Designing a nanobody against a YlxR domain-containing protein

The surface that the nanobody covered on this YlxR domain-containing protein ran from a pair of strands and their adjoining loops to the last helix and the tail beyond it. It was rich in acidic side chains, with hydrophobic patches among them.

Target sequence: MKKKKKVPERKCVITNEMKPKKDLIRIVRNKEGEVFVDETGKKNGRGAYLSKDKSVIEQARKTGILNKTLNAEISPTIYDELEALVEGD

Starting nanobody sequence: DVQLVESGGGLVQPGGSLRLSCAASGRTFSKRAFGWFRQAPGKEREFVVAIRWDGSTYDAVSLEGRFTISRDNAKNTVYLQINSLRPEDTAVYYCASGFIFAPRRLDREEYYSYWGQGTLVTVSS

A model of the two together, with the target as the first chain:
Amino acid sequence: MKKKKKVPERKCVITNEMKPKKDLIRIVRNKEGEVFVDETGKKNGRGAYLSKDKSVIEQARKTGILNKTLNAEISPTIYDELEALVEGD
Amino acid sequence: DVQLVESGGGLVQPGGSLRLSCAASGRTFSKRAFGWFRQAPGKEREFVVAIRWDGSTYDAVSLEGRFTISRDNAKNTVYLQINSLRPEDTAVYYCASGFIFAPRRLDREEYYSYWGQGTLVTVSS
């Protein structure tokens, strides 16, 4: 009986923990240099991952880790979108 | 996950009107932007109109205001009112959803994360 492969994991850039991609939110920079939230993980571009956790998102806002990781300026509204995704309605 | 289900498509005569519905599931409806796109046979999918979380709208200039989007947060539903239907409006119409708070162009498919299966509108000639 062959074992099935584990689900893909990625590292949260704040916590450095490896998590299944479904437990992370991807932020992507496309080839035009635009940065946006990639809810499904399927958009083309350079990506960075954050845990679905409000404190992690706030740490990312404060430290600027996404600016460094994606080599881009990150609009404040990106962090608002990330927080809304974690909180829901 | 968000699920989007379009309905209301069908066969209509030129000059008629049709209202499409997009029922959305999931927790974040009131904070999402929604867009309508369409794909005619043999053509690439194109932007029609979008609505932001705050109710502001964006439409494709070439459609001359014949397409009106609205949302009902109480029913988790988005609508597309199509007036003065023409044969060139024949297409599969898709509802799409994303978190888009920035004042960006909403005509870019890559900003939308979730898509419905589409509903066919056929305008007889």
């Amino acid at each position: 009986m062959k074992k099935k492969k584990k689900v893909p994991e990625r590292k949260c850039v704040i916590t450095n923990e490896m998590k299944p991609k479904k437990d992370l939110i991807r932020i992507v920079r496309n080839k035009e240099g635009e940065v946006f939230v990639d809810e499904t993980g399927k958009k083309n571009g350079r990506g960075a991952y954050l845990s679905k956790d409000k404190s992690v998102i706030e740490q990312a806002r404060k430290t600027g880790i996404l600016n460094k990781t994606l080599n881009a300026e990150i609009s404040p509204t990106i962090y608002d979108e990330l927080e809304a995704l974690v909180e829901g309605d | 996950d968000v699920q989007l289900v379009e309905s209301g498509g069908g066969l209509v005569q030129p000059g008629g009107s049709l209202r499409l519905s997009c029922a959305a599931s999931g927790r974040t409806f009131s904070k999402r932007a929604f867009g309508w796109f369409r794909q005619a046979p043999g053509k690439e999918r194109e932007f029609v109109v979008a609505i932001r979380w705050d109710g502001s709208t964006y439409d494709a200039v070439s459609l001359e205001g014949r397409f009106t989007i609205s949302r009902d947060n109480a029913k988790n539903t988005v609508y597309l009112q199509i007036n003065s239907l023409r044969p060139e409006d024949t297409a599969v119409y898709y509802c799409a959803s994303g978190f888009i708070f920035a004042p960006r162009r909403l005509d870019r498919e890559e900003y939308y994360s979730y898509w419905g299966q589409g509903t066919l509108v056929t305008v007889s000639s």

The structures and binding outcomes described here were all predicted, and none was measured. Residues are numbered sequentially along each chain, without an antibody numbering scheme. The nanobody bound through its CDR1 loop (contact positions 27 to 32) and its CDR3 loop (99 to 114). Every mutation was in the nanobody, and each design was built on and compared with the best so far, called the working design.

The first design combined Arg27His and Glu109Asp. Arg27 had made a backbone-to-backbone hydrogen bond with the target's Asp89, while Glu109 had only grazed its Lys43. With these mutations, predicted affinity held about level, and the starting nanobody remained the working design. His27 merely brushed the tail, Asp109 stayed marginal, and the binder's Phe29 and Ser30 lost their bonds to Asp89. Those bonds probably contributed little, as is common at a flexible chain end.

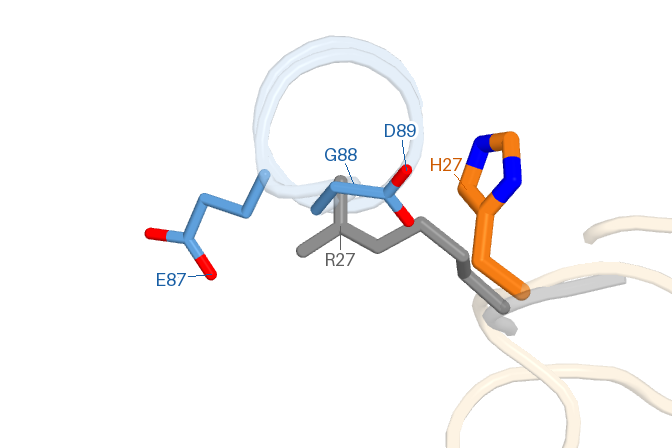
Arg27His beside the target's Glu87, Gly88 and Asp89, with the old side chain gray, the new one orange and target residues blue. Throughout, dashed lines are the polar contacts of just the one model drawn; the discussion ignores those that don't recur across predictions.

Next came Ser30Val and Tyr112Glu. Ser30 had hydrogen-bonded to the target's Asp89, and the backbone of Tyr112 to its Lys43. Against the working design, the prediction came out worse, and the pair was dropped. Val30 found no steady partner and neighboring CDR1 bonds to the tail disappeared, while Glu112 kept the backbone bond. Added negative charge may have been unwelcome near so acidic a surface.

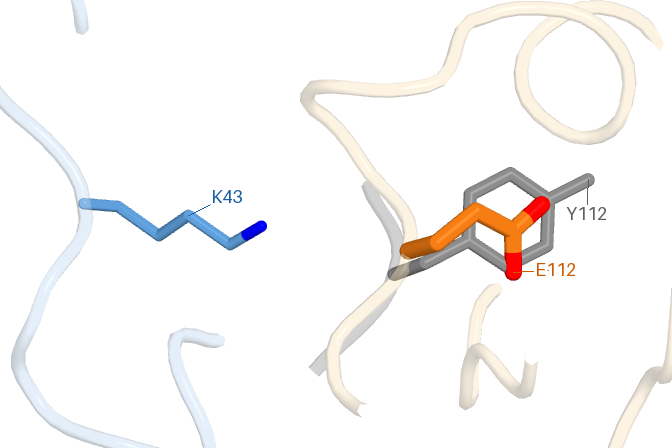
Tyr112Glu with the target's Lys43.

Phe99Ile and Phe101Tyr changed the residues facing the target's helix. Phe99 had rested on Ala84 and Leu85 there, and Phe101 on Asp80, Glu81 and Ala84, with a backbone bond to Glu81. In this variant, the modelled binding was stronger, and it became the working design. Ile99 added Glu81 to its packing and Tyr101 kept the old contacts. The binder's Ala102 and Ser113 gained bonds to the target's Glu81 and Glu39, though CDR1 lost bonds to the tail. The smaller, branched isoleucine may have let CDR3 settle more closely.

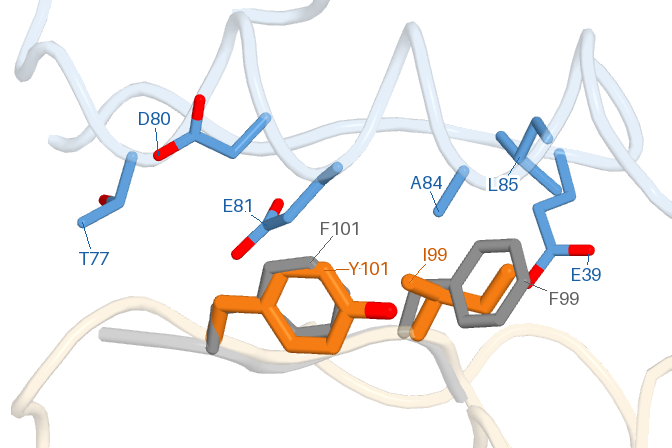
Phe99Ile and Phe101Tyr with the target's Asp80, Glu81, Ala84 and Leu85.

Thr28Ser and Tyr111Asn followed. Thr28 had lain against the target's Gly88, and Tyr111 had packed on its Glu34 and Phe36 while hydrogen-bonding to Glu34. The pair amounted to a predicted setback and was not kept. Ser28 made a backbone bond to the tail's Asp89, but Asn111 hardly reached Phe36. Losing the ring that had covered this aromatic patch was the likelier cause.

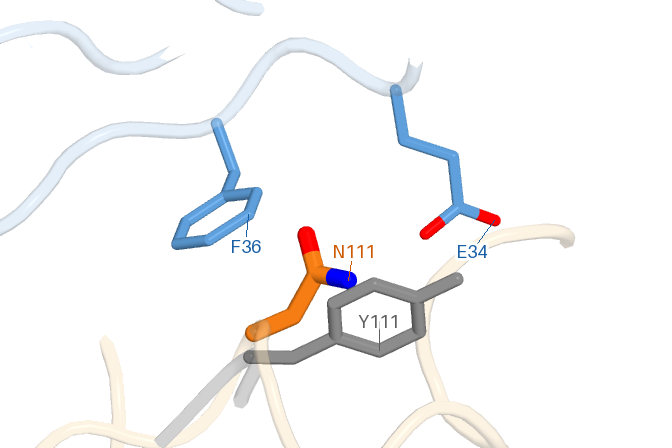
Tyr111Asn with the target's Glu34 and Phe36.

Arg32Lys and Tyr114Val both concerned the target's Glu39. Arg32 had formed a salt bridge with it, and Tyr114 had packed against it and neighboring Thr40. As a result of the mutations, predicted affinity fell sharply, and both were discarded. Neither new side chain held a steady contact. Lysine kept the charge but lacked arginine's reach and forked hydrogen-bonding group, and valine was probably too short to replace a ring.

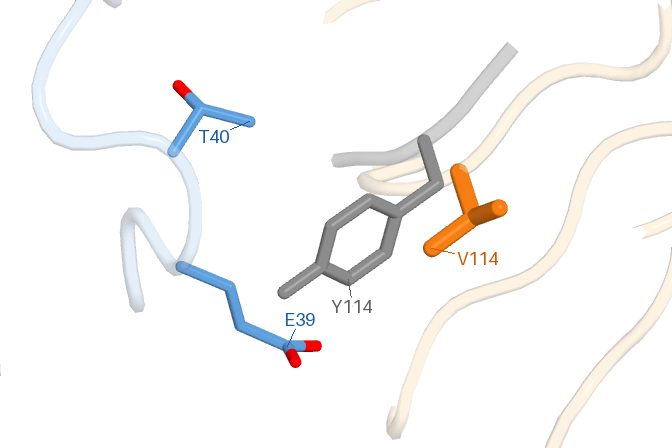
Tyr114Val with the target's Glu39 and Thr40.

Another design paired Thr28Arg with Arg104Leu. In the working design, Thr28 touched the target's Gly88 and Arg104 hydrogen-bonded to the backbone of its Val35. The comparison favored the mutant in predicted binding, so it became the working design. Arg28 packed on the target's Leu85 and bonded to the backbone of Ala84, Leu85 and Glu87. Leu104 made no lasting contact, but the binder's Arg105 took over the Val35 bond. The end of a helix exposes carbonyl oxygens that suit a positive hydrogen-bond donor, so arginine capping it plausibly explained the gain.

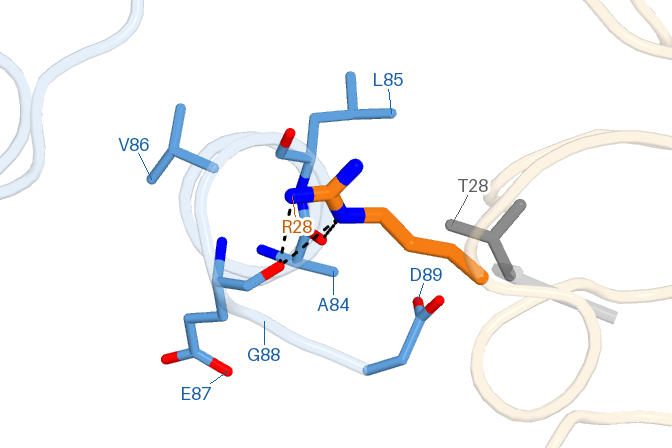
Thr28Arg with the target's Ala84 through Asp89.

Arg32Leu and Tyr101Leu replaced the salt-bridge partner of the target's Glu39 and the ring lying on its Asp80 and Glu81. In this variant, binding was predicted to be much weaker, and the working design stood. Leu101 preserved the helix contacts, but Leu32 had no stable partner. Ile99 and Tyr114 of the binder picked up bonds to Glu39 while Ser113 lost its own. These apparently could not replace a charged partner, though losing the ring may also have mattered.

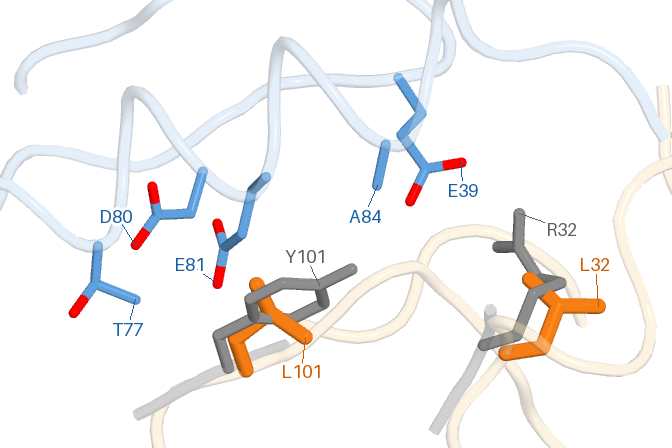
Arg32Leu and Tyr101Leu with the target's Glu39, Asp80 and Glu81.

Tyr101Phe was then tried with Ser113Asn. Tyr101 had sat on the target's Asp80 and Glu81, and Ser113 had both packed against and hydrogen-bonded to its Glu39. The computed verdict was a large setback, and neither was retained. Phe101 kept the helix contacts and added Ala84, Asn113 bonded to the backbone of Glu39, and the binder's Arg105 lost its bond to Val35. These modest shifts did not readily explain so large a drop.

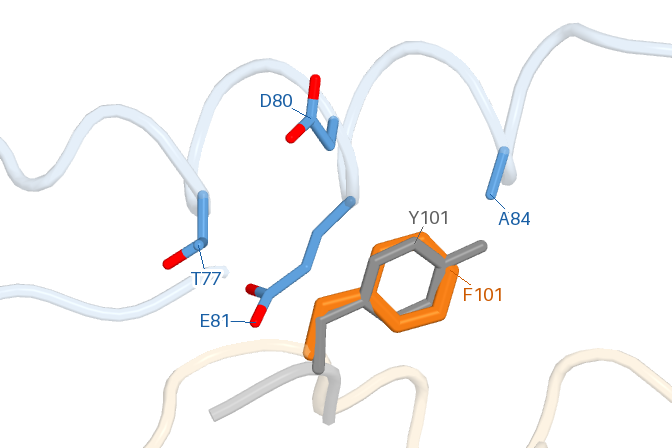
Tyr101Phe with the target's Thr77, Asp80, Glu81 and Ala84.

Arg108Gln and Ser113Val altered the partners of two target glutamates, since Arg108 had formed a salt bridge with Glu34 and Ser113 a hydrogen bond with Glu39. Predicted affinity dropped steeply as a result, and the design was set aside. The nanobody could not be placed reliably, so no new contacts could be read. Removing a positive charge and a hydroxyl together may have left the acidic surface poorly matched.

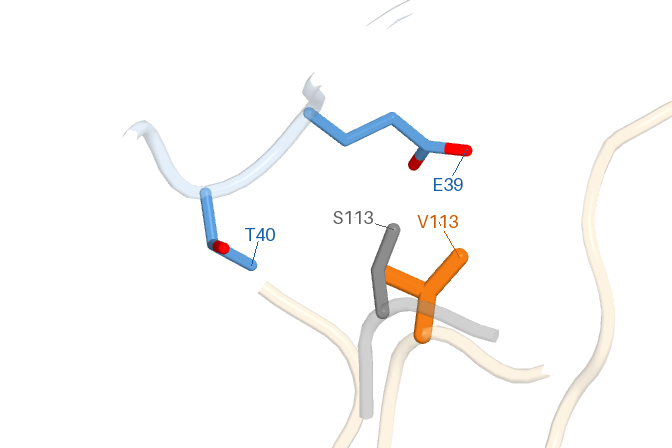
Ser113Val with the target's Glu39 and Thr40.

Tyr112Asp and Ser113Ala changed adjacent residues, which had bonded to the target's Lys43 (through the binder's backbone) and Glu39, respectively. Set against the working design, this one was predicted to be far worse and was rejected. Its placement on the target was also uncertain. Alanine could not supply serine's side-chain bond, and aspartate brought negative charge close to an acidic loop, so either might have been responsible.

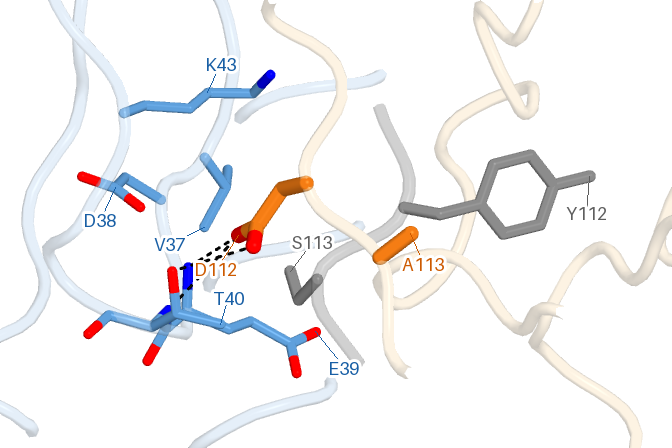
Tyr112Asp and Ser113Ala with the target's Asp38, Glu39, Thr40 and Lys43.

Tyr111Phe and Tyr112Trp exchanged one aromatic residue for another at each position. Tyr111 had covered the target's Phe36 and hydrogen-bonded to its Glu34, and Tyr112 had made the backbone bond to Lys43. This variant was expected to hold the target more tightly and became the working design. Phe111 still packed on Phe36, Trp112 kept the backbone bond, and the binder's Arg28 gained a bond to the backbone of the target's Val86. The hydroxyl at 111 thus seemed dispensable, but the contacts gave no clear reason for the gain.

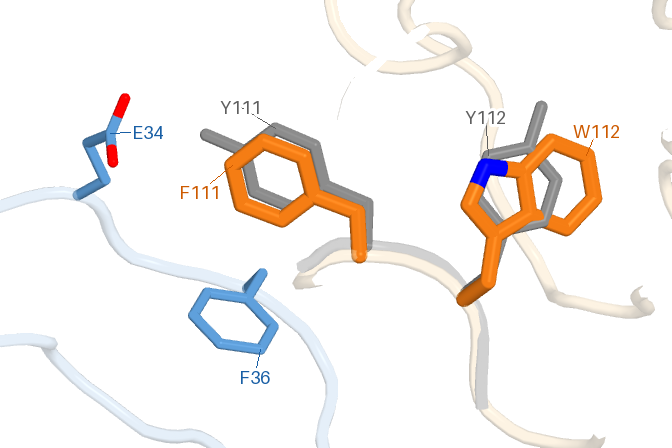
Tyr111Phe and Tyr112Trp with the target's Glu34 and Phe36.

Ile99Tyr came with Ser113Pro. Ile99 had packed on the target's Glu81 and Leu85, and Ser113 had bonded to its Glu39. Overall this was a major predicted setback, and it went no further. Tyr99 spread across Glu39, Ala84 and Leu85, while Pro113 touched Glu39 without a hydrogen bond. The binder's Arg105 gained a salt bridge to Glu81, but Arg28 lost part of its grip on the helix end. Proline, which has neither a hydroxyl nor a backbone NH, probably suited this position poorly.

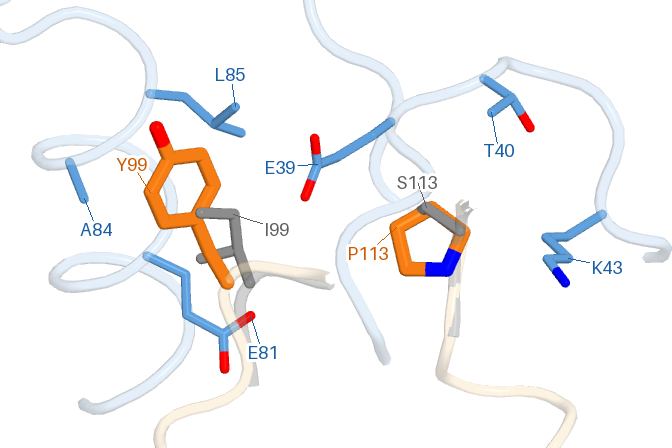
Ile99Tyr and Ser113Pro with the target's Glu39, Glu81, Ala84 and Leu85.

Ile99Phe and Tyr101Ser revisited the pair that had covered Asp80, Glu81 and Leu85 on the target's helix. With these mutations, computed affinity decreased greatly, and the working design was unchanged. Phe99 touched more of the target, and Ser101 hydrogen-bonded to Glu81 and reached Thr77, but no longer packed on Asp80 or Glu81. The binder's Lys31 also lost a salt bridge to the tail's Glu87. An exposed hydrogen bond was probably poor compensation for a broad ring.

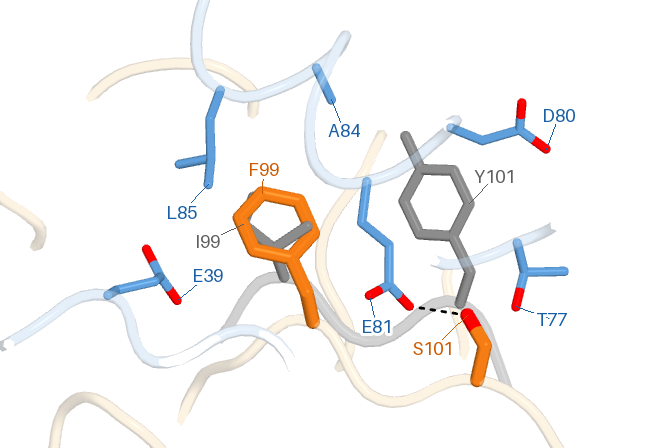
Ile99Phe and Tyr101Ser with the target's Thr77, Asp80, Glu81 and Leu85.

Arg27His returned alongside Ile99Val. By then Arg27 only skimmed the target's Asp89, while Ile99 lay on its Glu81 and Leu85. The prediction put the two designs about equal, so the working design stayed. His27 had no steady contact, and Val99 retained both of isoleucine's partners, although the binder's Arg28 lost some helix contacts. A slightly smaller branched side chain seemed sufficient at 99.

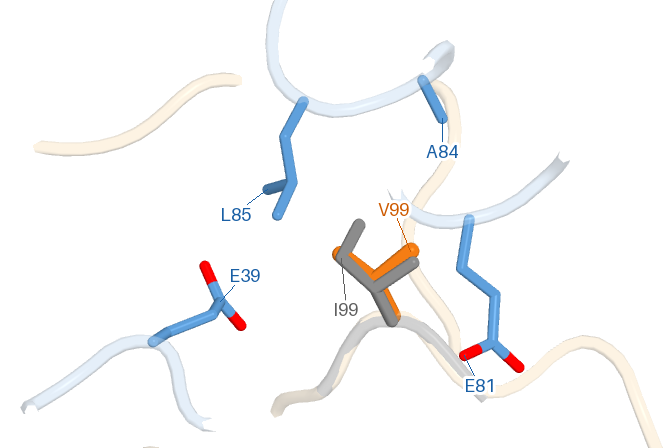
Ile99Val with the target's Glu39, Glu81, Ala84 and Leu85.

Arg28Pro and Ile100Pro put a proline in each loop. Arg28 had bonded to the target's backbone from Ala84 to Glu87, whereas Ile100 had scarcely touched Glu81. In this variant, modelled binding was far weaker, and both were abandoned. Pro28 merely rested on the tail's Gly88, Pro100 had no steady contact, and the binder's Lys31 lost its salt bridge. Loss of the helix cap was the likely cause, though proline may also have strained CDR3.

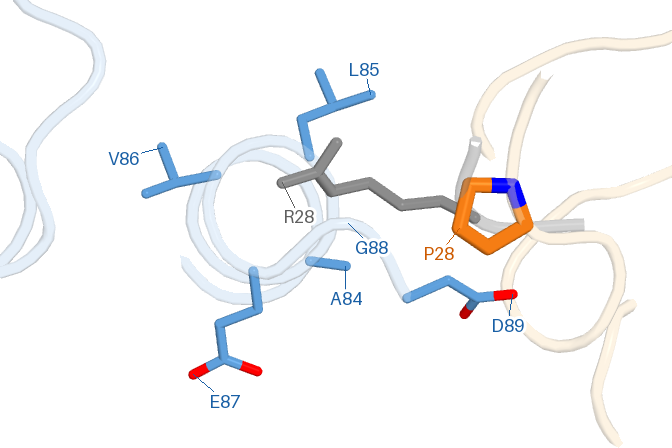
Arg28Pro with the target's Ala84 through Asp89.

Ser30His was paired with Glu110Leu. Ser30 had been at the fringe of the target's Asp89. Glu110 had hydrogen-bonded to its Asn30, packed on Phe36 and made a backbone bond to Lys43, while sitting near the like charges of Glu32 and Glu34. In sum, the change was predicted to be neutral and was not adopted. His30 stayed peripheral, and Leu110 kept the Phe36 and Lys43 contacts. Relief of charge repulsion may have offset the lost Asn30 bond.

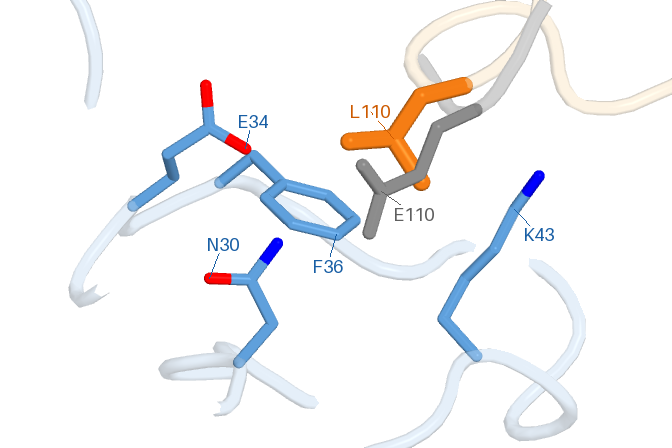
Glu110Leu with the target's Asn30, Glu34, Phe36 and Lys43.

Arg108Asp and Ser113Arg changed the residues that had bonded to the target's Glu34 and Glu39, respectively. Expected affinity fell heavily in consequence, and the pair was dropped. The nanobody shifted on the target. Arg113 formed a salt bridge with Glu39, but Asp108 lost Glu34, and the binder's Arg28 traded helix contacts for salt bridges to the tail. Charge reversal at 108 or bulk at 113 could have displaced it, and the new salt bridges evidently did not compensate.

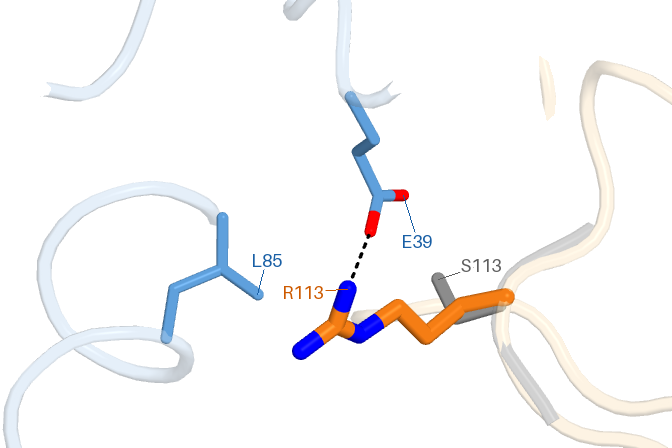
Ser113Arg with the target's Glu39 and Leu85, the old binder laid onto the new pose.

Arg27Lys and Tyr114Leu replaced a residue that just reached the target's Asp89 and a ring that packed on its Glu39 and Thr40. Relative to the working design, predicted binding was worse, and neither was kept. Lys27 remained marginal, while Leu114, like valine before it, made no steady contact. This suggested that the ring at 114 was needed to reach the target's loop.

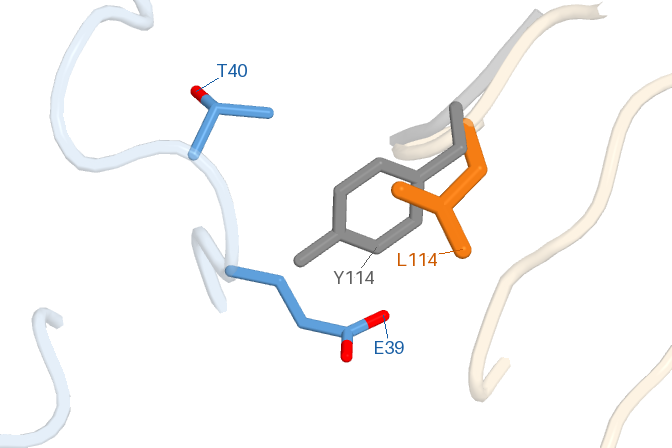
Tyr114Leu with the target's Glu39 and Thr40.

The best design overall carried Thr28Arg, Phe99Ile, Phe101Tyr, Arg104Leu, Tyr111Phe and Tyr112Trp. It was predicted to bind far better than the starting nanobody, with a confidently modelled interface.

Final nanobody sequence: DVQLVESGGGLVQPGGSLRLSCAASGRRFSKRAFGWFRQAPGKEREFVVAIRWDGSTYDAVSLEGRFTISRDNAKNTVYLQINSLRPEDTAVYYCASGIIYAPLRLDREEFWSYWGQGTLVTVSS

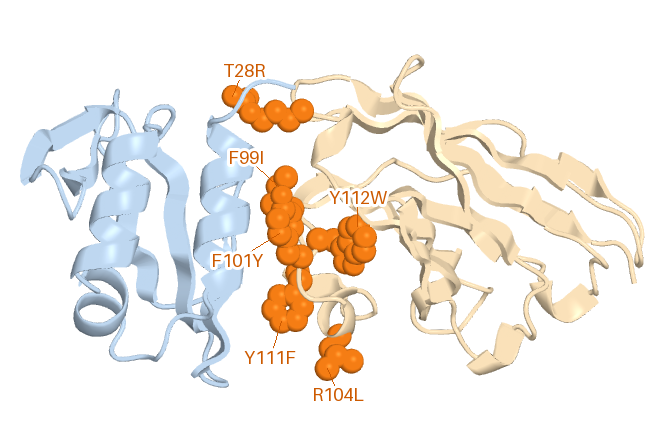
The whole final complex, with the target pale blue, the binder pale orange and side chains that differ from the start as orange spheres.

Because mutations came in pairs, the preferences at single positions remained inferences. Along the target's helix, the predictions favored a binder with arginine at 28 to cap the exposed backbone, a branched hydrophobic residue at 99 against Leu85, and tyrosine at 101 over Asp80 and Glu81. Around the target's Glu39, they favored Arg32 for a salt bridge, Ser113 as a small hydrogen-bonding partner and Tyr114 for packing. On the strands, they favored Arg108 opposite the target's Glu34 and an aromatic ring at 111 on its Phe36, with a large aromatic residue next door at 112.

Binder positions 27, 30, 109 and 110 appeared more tolerant. The changes to avoid, by these predictions, were removing the arginines at 28, 32 or 108, placing acids at 108 or 112, and swapping the rings at 101, 111 or 114 for smaller side chains. Every design that replaced Ser113 was predicted to bind far worse, whether the substitute was smaller, larger, polar or charged.